How does an antibody grip a surface where greasy side chains sit among amides, charges and exposed backbone? This site on a nucleotidyltransferase from the Patescibacteria group poses that problem: a binder must cover nonpolar patches while finding partners for the polar groups it takes out of water.

Target sequence: MNEIIASFGKSLQRLEEVLQVQKTIIARDAAIQRFEFTVELAWKSIQQFLRVQNIVCRSPKQCLEEAFKFGLVADNPLWLKMMEDRNLTVHTYNEETAEKIYSHLKDYLEPLGELREKLEKTTG

Starting antibody Fv: VH: QVQLVQSGAEVKKPGSSVKVSCKASGGNFDVNSISWVRQAPGQGLEYLGWIIPLRDYTKYNEKFKGRVTITADKSTSTAYMELSSLRSEDTAVYYCARVEFNRKLGEERDYWGQGTMVTVSS VL: DVVMTQSPLSLPVTLGQPASISCRSSQSLVDDDGDSYLYWFQQRPGQSPRRLIYKASNRASGVPDRFSGSGSGTDFTLKISRVEAEDVGVYYCMQHYEILPTFGQGTKLEIK

Here is the predicted structure of the unmutated complex.
């Protein structure tokens, strides 16, 4: 658990960094890749934390639902939107889709950052 | 550090109810689940359910659904387990337990109450 | 429900000798991360249970290294390399692959 929470935090930091760089096709594609990895680590961190607390979940959607019931995340519609965009990233080579996803990424930093802080607080 | 102290032994008649308390000290009561497990004399362990105090999120073993109620009082850091419609087969030691994860040490640690003997006899 | 079956149910051991306890689950306990959600608990006479092993093979804090867990999937083993007098008690395996745990029947370890 400690290793995956640390990896989540590091991945989020790398996503934040690339979103501050001047936009190029390379920077955009790097940001989308970092976003995909960060979302994966986010829900896996939730999953492992919740298991310590007797809660079993086995999908991103289920783990978000359980995290909300627990009080680990707020009822923020950006979580669902984030999961939709993450699902679109697989084999996304379409310019229009890449631009759309990229335009959302800055909005996702706040809920992801709140999750990181909450995980660190509740695990001590 | 973390310590769970349960209420004392009880003798109850069939058809009545019992409410066992579990007072926690140390750690963060609101965000750590409290589980309830029982052990009939000479028998194994049986899981009843849990509560997460922060939002009163509960889960019950279906075997006991309808008879078990688990609650928490965050102001006193105390969890409660109430078992209604008592039968002789409910005679057991009832334990509360909590697991904490320390992120900096990378370890999980469990804490158990001392157990509460509940005897159901006519 | 996931049924946990332990063997033997009674285990007399000579002091200083090894002991081995088997636990079998009615279904695989391995999830997508490759971990097996199998736990071992010790209950000394007159005491509350305590965790010995989490996720099949990881010793809990403060557990002597003479205790070791092994196995994956459906078949698991708890080993004590050299049994000591304080090891007397009942040992339980528990699955937490499902949202509610279930325990094995217990194995009573005694010094003969």
């Amino acid at each position: 658990m400690n290793e995956i929470i640390a990896s989540f935090g590091k991945s989020l930091q790398r996503l934040e960094e690339v979103l501050q760089v001047q936009k190029t096709i390379i920077a955009r594609d790097a940001a989308i890749q970092r976003f995909e990895f960060t979302v994966e680590l986010a829900w896996k961190s939730i999953q492992q934390f919740l298991r310590v607390q007797n809660i079993v979940c086995r999908s991103p959607k289920q783990c978000l639902e359980e995290a909300f019931k627990f009080g680990l995340v707020a009822d923020n519609p950006l979580w669902l939107k984030m999961m939709e965009d993450r699902n679109l990233t697989v084999h996304t080579y379409n310019e229009e889709t890449a631009e759309k996803i990229y335009s959302h990424l800055k909005d996702y930093l706040e809920p992801l950052g709140e999750l990181r802080e909450k995980l660190e607080k509740t695990t001590g | 550090q973390v310590q769970l102290v349960q209420s004392g032994a009880e003798v109850k008649k069939p058809g009545s109810s019992v409410k066992v308390s579990c007072k926690a000290s140390g750690g963060n009561f609101d965000v750590n689940s409290i589980s309830w497990v029982r052990q009939a004399p000479g028998q194994g362990l049986e899981y009843l359910g849990w509560i997460i105090p922060l939002r009163d999120y509960t889960k019950y073993n279906e075997k006991f659904k309808g008879r078990v109620t688990i609650t928490a009082d965050k102001s006193t850091s105390t969890a409660y387990m109430e078992l209604s419609s008592l039968r002789s087969e409910d005679t057991a030691v009832y334990y509360c337990a909590r697991v904490e994860f320390n992120r900096k040490l990378g370890e999980e640690r469990d804490y158990w109450g001392q157990g509460t003997m509940v005897t159901v006899s006519s | 429900d996931v049924v946990m079956t332990q063997s033997p149910l009674s285990l007399p051991v000579t002091l200083g000798q090894p002991a081995s306890i088997s636990c079998r689950s009615s279904q695989s306990l391995v999830d997508d991360d490759g971990d097996s959600y199998l736990y071992w608990f010790q209950q000394r006479p007159g005491q509350s249970p305590r965790r010995l092993i989490y996720k099949a093979s990881n010793r809990a804090s403060g557990v002597p290294d003479r205790f070791s867990g092994s196995g994956s999937g459906t078949d698991f083993t708890l080993k004590i390399s050299r049994v000591e007098a304080e090891d007397v008690g009942v040992y339980y395996c528990m699955q937490h692959y499902e949202i509610l745990p279930t325990f094995g029947q217990g194995t009573k370890l005694e010094i003969k």

All structures and outcomes here are model predictions, untested by experiment. Binder residues are marked HC (heavy chain) or LC (light chain), and unmarked residues are the target's. Numbering is sequential along each chain. Each round mutates the incumbent, the best design so far.

## Round 1: LC p.Ile99Ser

LC Ile99, in CDR-L3, grazes Asn54 and Val56. Is the serine variant at least as good as the incumbent?

Result: Yes, it is predicted to surpass it, and the mutation is carried forward. Serine hydrogen-bonds to the Val56 backbone. A small polar side chain probably suits this edge better than a greasy one.

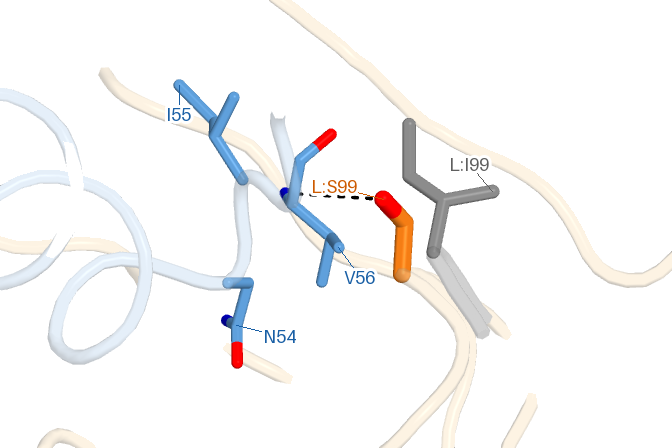
LC p.Ile99Ser, with the old side chain gray, the new one orange, and target Asn54, Ile55 and Val56 blue. Throughout, dashed lines are the polar contacts of just the one model drawn; the discussion ignores those that don't recur across predictions.

## Round 2: HC p.Tyr57His

HC Tyr57, in CDR-H2, rests against Ile55 and Lys69 and hydrogen-bonds to Glu66. With histidine, is the complex more or less stable?

Result: About equally stable in the model, so the incumbent stays. Histidine retains only the Ile55 contact, suggesting that tyrosine's other interactions add little.

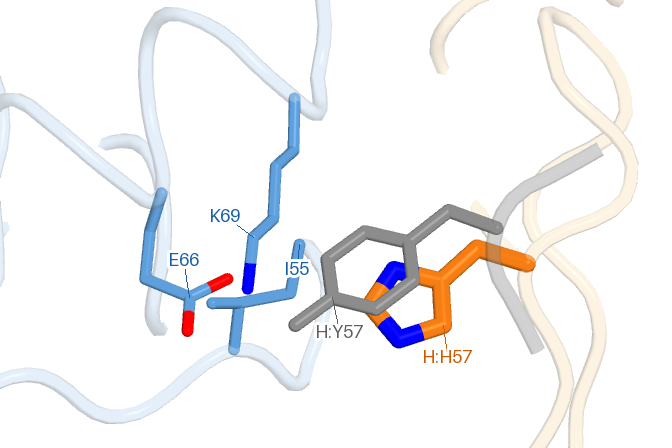
HC p.Tyr57His beside Ile55, Glu66 and Lys69.

## Round 3: LC p.Tyr37Ile

LC Tyr37, in CDR-L1, leans on Arg51. If we swap in isoleucine, does the binder hold on any differently?

Result: Not really; the predicted hold is similar, and tyrosine stays. Isoleucine also meets Arg51, so the ring seems dispensable. LC Asp31 loses its salt bridges to Arg51 and Arg58 without evident cost.

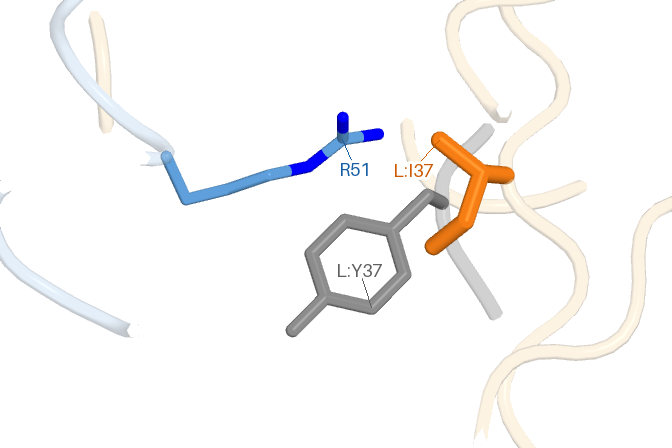
LC p.Tyr37Ile beside Arg51.

## Round 4: HC p.Ile52Trp

HC Ile52, in CDR-H2, nestles against Ile55 and Phe70. Is binding better or worse with tryptophan?

Result: Worse, by prediction, so isoleucine stays. Tryptophan reaches Phe49, Gln53 and Phe70 but leaves Ile55, and the contacts of HC Arg55 and HC Tyr57 shift. Its bulk probably disturbs the loop's fit.

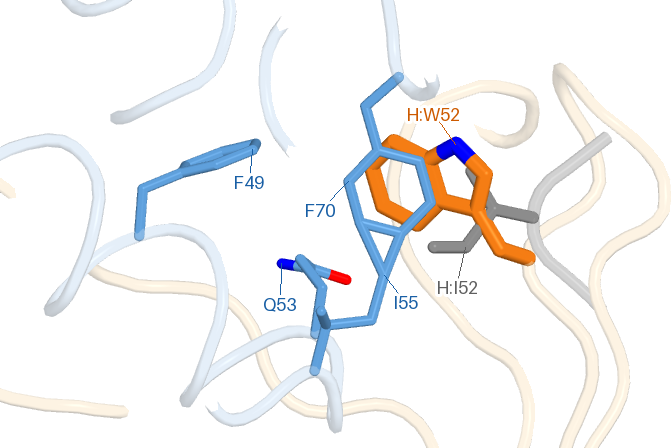
HC p.Ile52Trp among Phe49, Gln53, Ile55 and Phe70.

## Round 5: HC p.Asn32His

HC Asn32, in CDR-H1, hydrogen-bonds to Gln53. Would histidine make the binder better?

Result: Probably not; predicted binding looks unchanged, and asparagine stays. Histidine only brushes Gln53 and Thr122. The lost bond may matter little because HC Ser33 also engages Gln53.

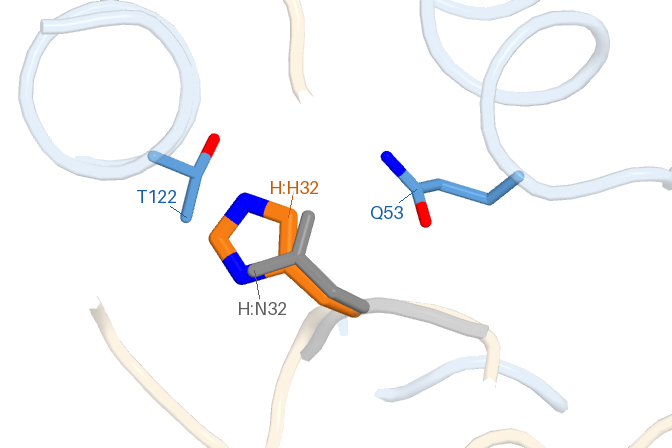
HC p.Asn32His near Gln53 and Thr122.

## Round 6: HC p.Leu54Tyr

HC Leu54, in CDR-H2, lies against Gly71. What happens to binding with tyrosine there?

Result: Predicted binding decreases, so leucine stays. Tyrosine touches both Phe70 and Gly71, while HC Arg55 loses its Gly71 contact. The larger ring may crowd its neighbour.

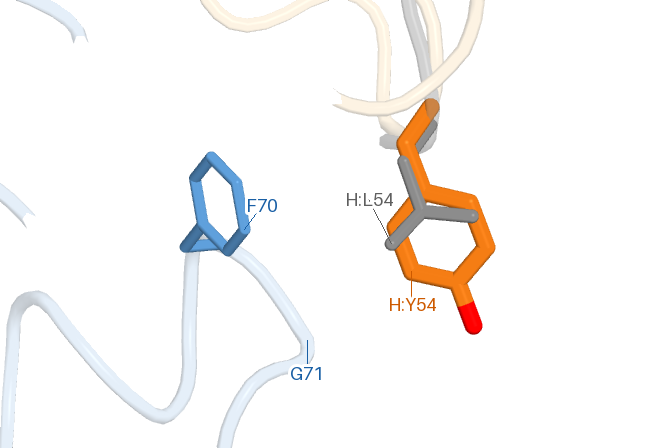
HC p.Leu54Tyr beside Phe70 and Gly71.

## Round 7: LC p.Tyr37Glu

LC Tyr37 offers Arg51 an uncharged ring. Does a glutamate variant clear the bar the incumbent sets?

Result: It is predicted to match the incumbent, which stays. Glutamate keeps the contact and adds a salt bridge to Arg51. The cost of stripping water from the charges may cancel their attraction.

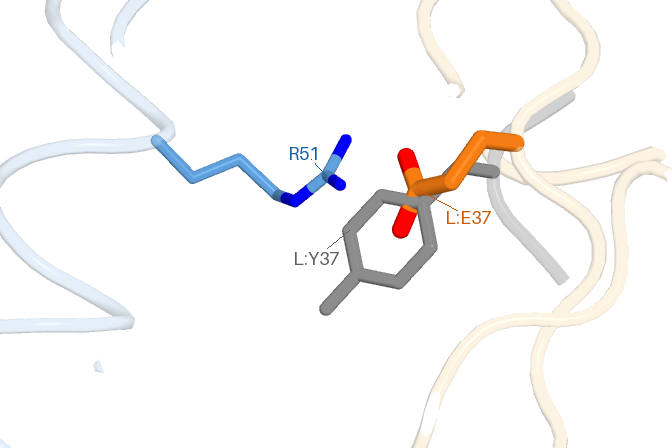
LC p.Tyr37Glu beside Arg51.

## Round 8: LC p.Asp32Val

LC Asp32, in CDR-L1, just reaches Arg58. Does valine make the complex more or less stable?

Result: Computed stability is about equal, and aspartate stays. Valine merely skims Gln47 and Arg58, so this position is probably too peripheral to matter much.

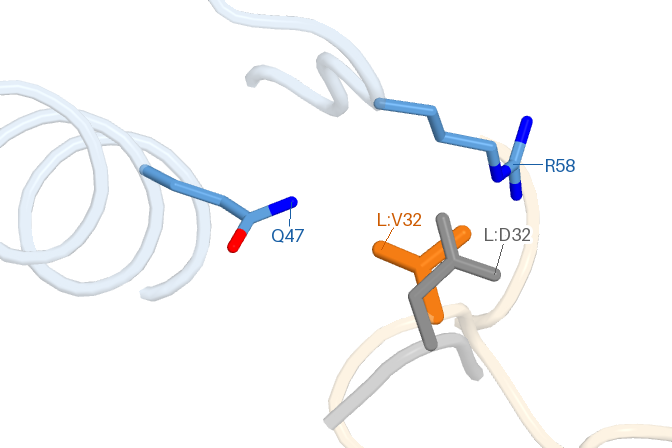
LC p.Asp32Val near Gln47 and Arg58.

## Round 9: LC p.Glu98Asp

LC Glu98, in CDR-L3, lightly touches Val56 and Arg58. Does a shorter acid change the binder's hold?

Result: Not really; the modelled hold is as before, and glutamate stays. Aspartate keeps only a faint contact with Val56. Neither acid seems to contribute much.

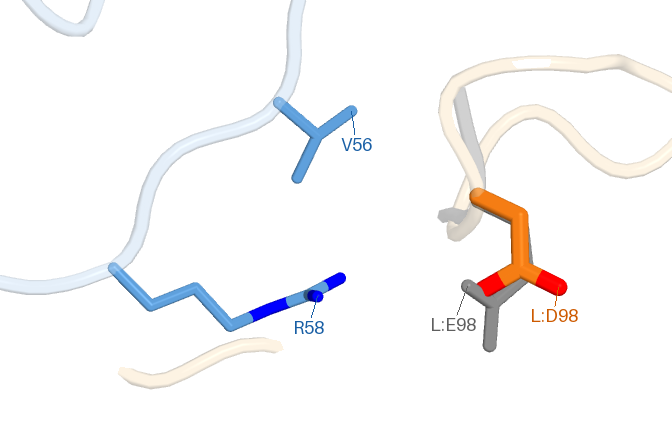
LC p.Glu98Asp near Val56 and Arg58.

## Round 10: HC p.Tyr57Arg

HC Tyr57 contacts Ile55 and Lys69 and shares a hydrogen bond with Glu66. Does the binder bind better or worse with arginine?

Result: Better, the model predicts, and this variant becomes the incumbent. Arginine still lies against Ile55 and forms a salt bridge with Glu66. That pairing, which neither tyrosine nor histidine makes, probably outweighs the like charge of nearby Lys69.

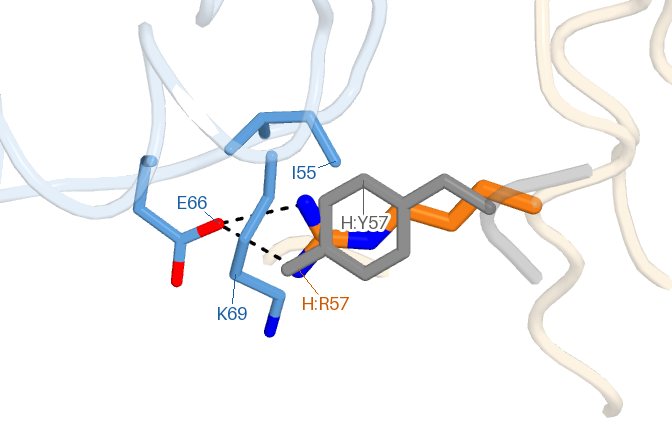
HC p.Tyr57Arg beside Ile55, Glu66 and Lys69.

## Round 11: HC p.Ile52Ala

HC Ile52 spans the nonpolar pair Ile55 and Phe70. Would alanine improve the binder?

Result: Probably not; predicted binding looks worse, so isoleucine stays. Alanine touches Phe70 but misses Ile55. Since tryptophan also loses Ile55, this spot seems to need a medium-sized side chain that meets both.

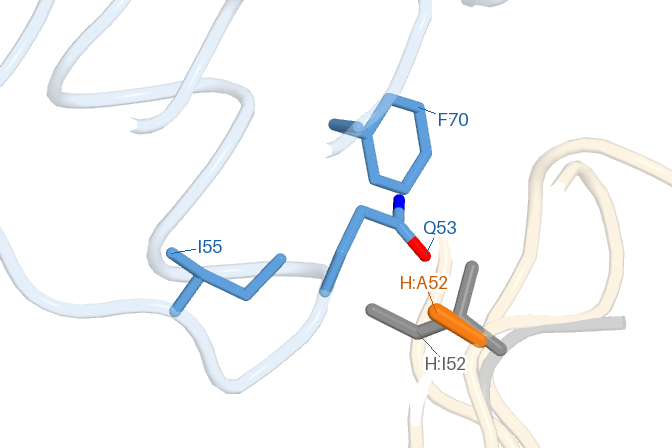
HC p.Ile52Ala near Gln53, Ile55 and Phe70.

## Round 12: HC p.Arg103His

HC Arg103, in CDR-H3, lies along Glu120, Thr123 and Gly124, hydrogen-bonding to the Gly124 backbone. What happens to binding if histidine replaces it?

Result: Predicted binding stays put, and arginine remains. Histidine gives up Gly124 but keeps the other two contacts and hydrogen-bonds to Thr123, perhaps an even trade.

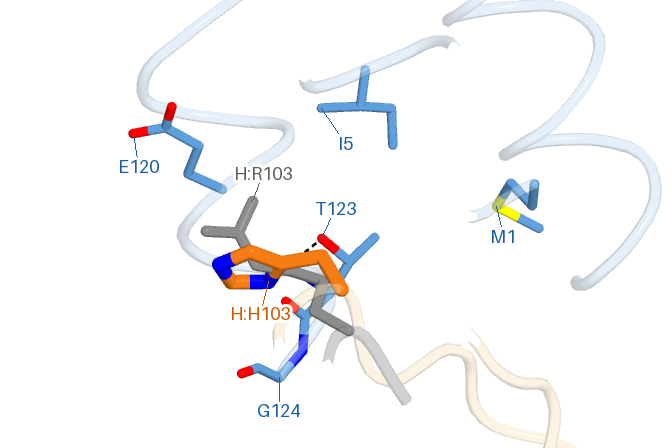
HC p.Arg103His near Glu120, Thr123 and Gly124.

## Round 13: HC p.Ser33His

HC Ser33, in CDR-H1, sits against Gln53, bonds to it through its own backbone, and hydrogen-bonds to Asn54. Does the histidine variant measure up to the incumbent?

Result: No, it is predicted to fall short, so serine stays. Histidine adds hydrogen bonds to Gln53 and the Val52 backbone, but touches Asn54 without bonding to it. The ring probably fits this close polar contact poorly.

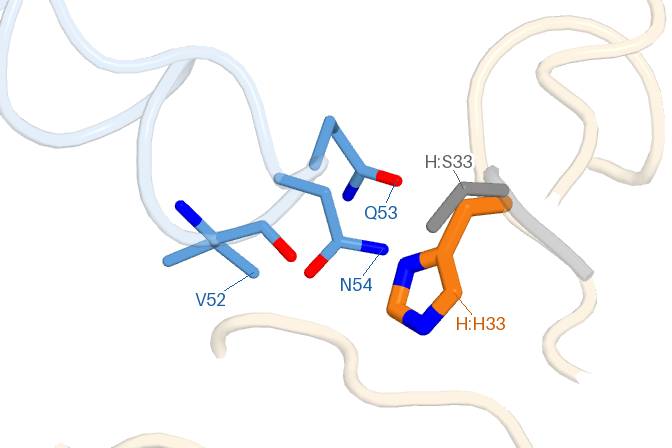
HC p.Ser33His beside Val52, Gln53 and Asn54.

## Round 14: LC p.Ser99Asp

In the current incumbent, LC Ser99 only grazes Asn54 and Val56. Is the complex more or less stable with aspartate?

Result: About equally stable, by prediction, and serine stays. Aspartate makes the same faint contacts. The earlier gain here may owe more to removing isoleucine than to any particular hydrogen bond.

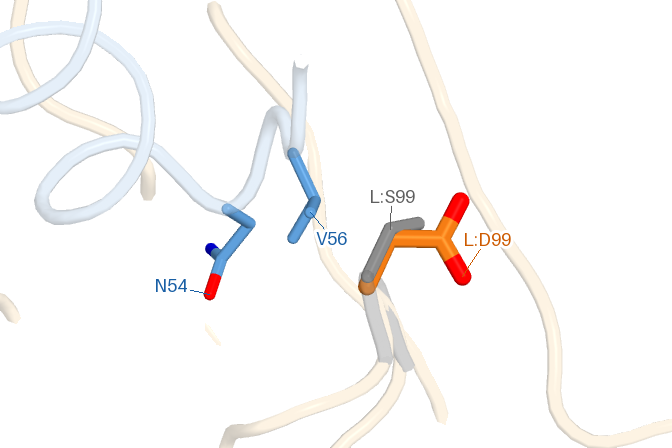
LC p.Ser99Asp near Asn54 and Val56.

## Round 15: HC p.Val31His

HC Val31, in CDR-H1, rests on Phe70 and Thr122. With histidine swapped in, does the binder hold on differently?

Result: Not really; the expected hold is similar, and valine stays. Histidine keeps both contacts and reaches Lys118, but extra reach alone appears insufficient.

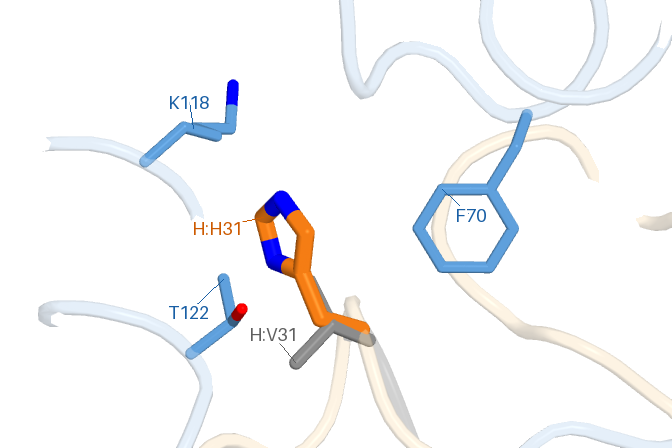
HC p.Val31His among Phe70, Lys118 and Thr122.

## Round 16: HC p.Val31Tyr

HC Val31 meets Phe70 and Thr122 with a short nonpolar side chain. Is binding better or worse with tyrosine?

Result: Better in the model, and the mutation is kept. Tyrosine lies against Phe70, Lys118 and Thr122 and hydrogen-bonds to Lys118. Histidine touches the same residues without that bond, so the larger ring and its hydroxyl plausibly make the difference.

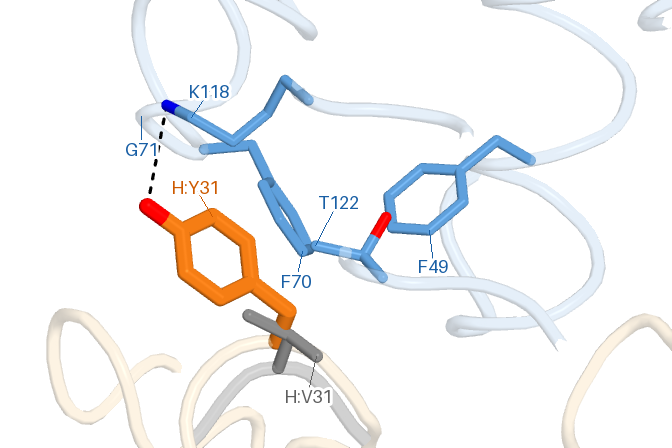
HC p.Val31Tyr among Phe70, Lys118 and Thr122.

## What the target wants

The best design combines LC p.Ile99Ser, HC p.Tyr57Arg and HC p.Val31Tyr, and is predicted to be a far better binder than the start.

Final sequence: VH: QVQLVQSGAEVKKPGSSVKVSCKASGGNFDYNSISWVRQAPGQGLEYLGWIIPLRDRTKYNEKFKGRVTITADKSTSTAYMELSSLRSEDTAVYYCARVEFNRKLGEERDYWGQGTMVTVSS VL: DVVMTQSPLSLPVTLGQPASISCRSSQSLVDDDGDSYLYWFQQRPGQSPRRLIYKASNRASGVPDRFSGSGSGTDFTLKISRVEAEDVGVYYCMQHYESLPTFGQGTKLEIK

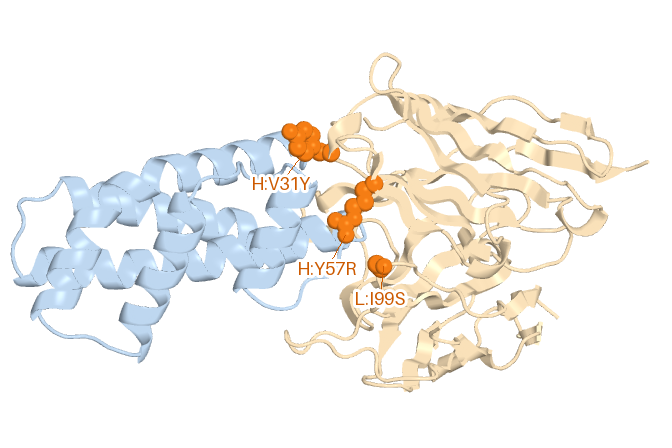
The whole final complex, with the target pale blue, the binder pale orange, and side chains that differ from the start as orange spheres.

The predictions favor covering Ile55, Phe70 and Gly71 with medium aliphatic side chains, HC Ile52 and HC Leu54, while the small HC Ser33 bonds to Gln53 and Asn54. Around this centre, they favor residues that combine packing with a polar partner: HC Tyr31 with Lys118, and HC Arg57 with Glu66. At LC position 99, a small polar residue does better than isoleucine.

HC Trp50, HC Phe101, LC His96 and LC Tyr97 also line the modelled interface, though no round tests them. HC positions 32 and 103 and LC positions 32, 37 and 98 tolerate the substitutions tried.

The predictions argue against tryptophan or alanine at HC 52, tyrosine at HC 54 and histidine at HC 33. At the centre of this site, they favor a close fit over added bulk.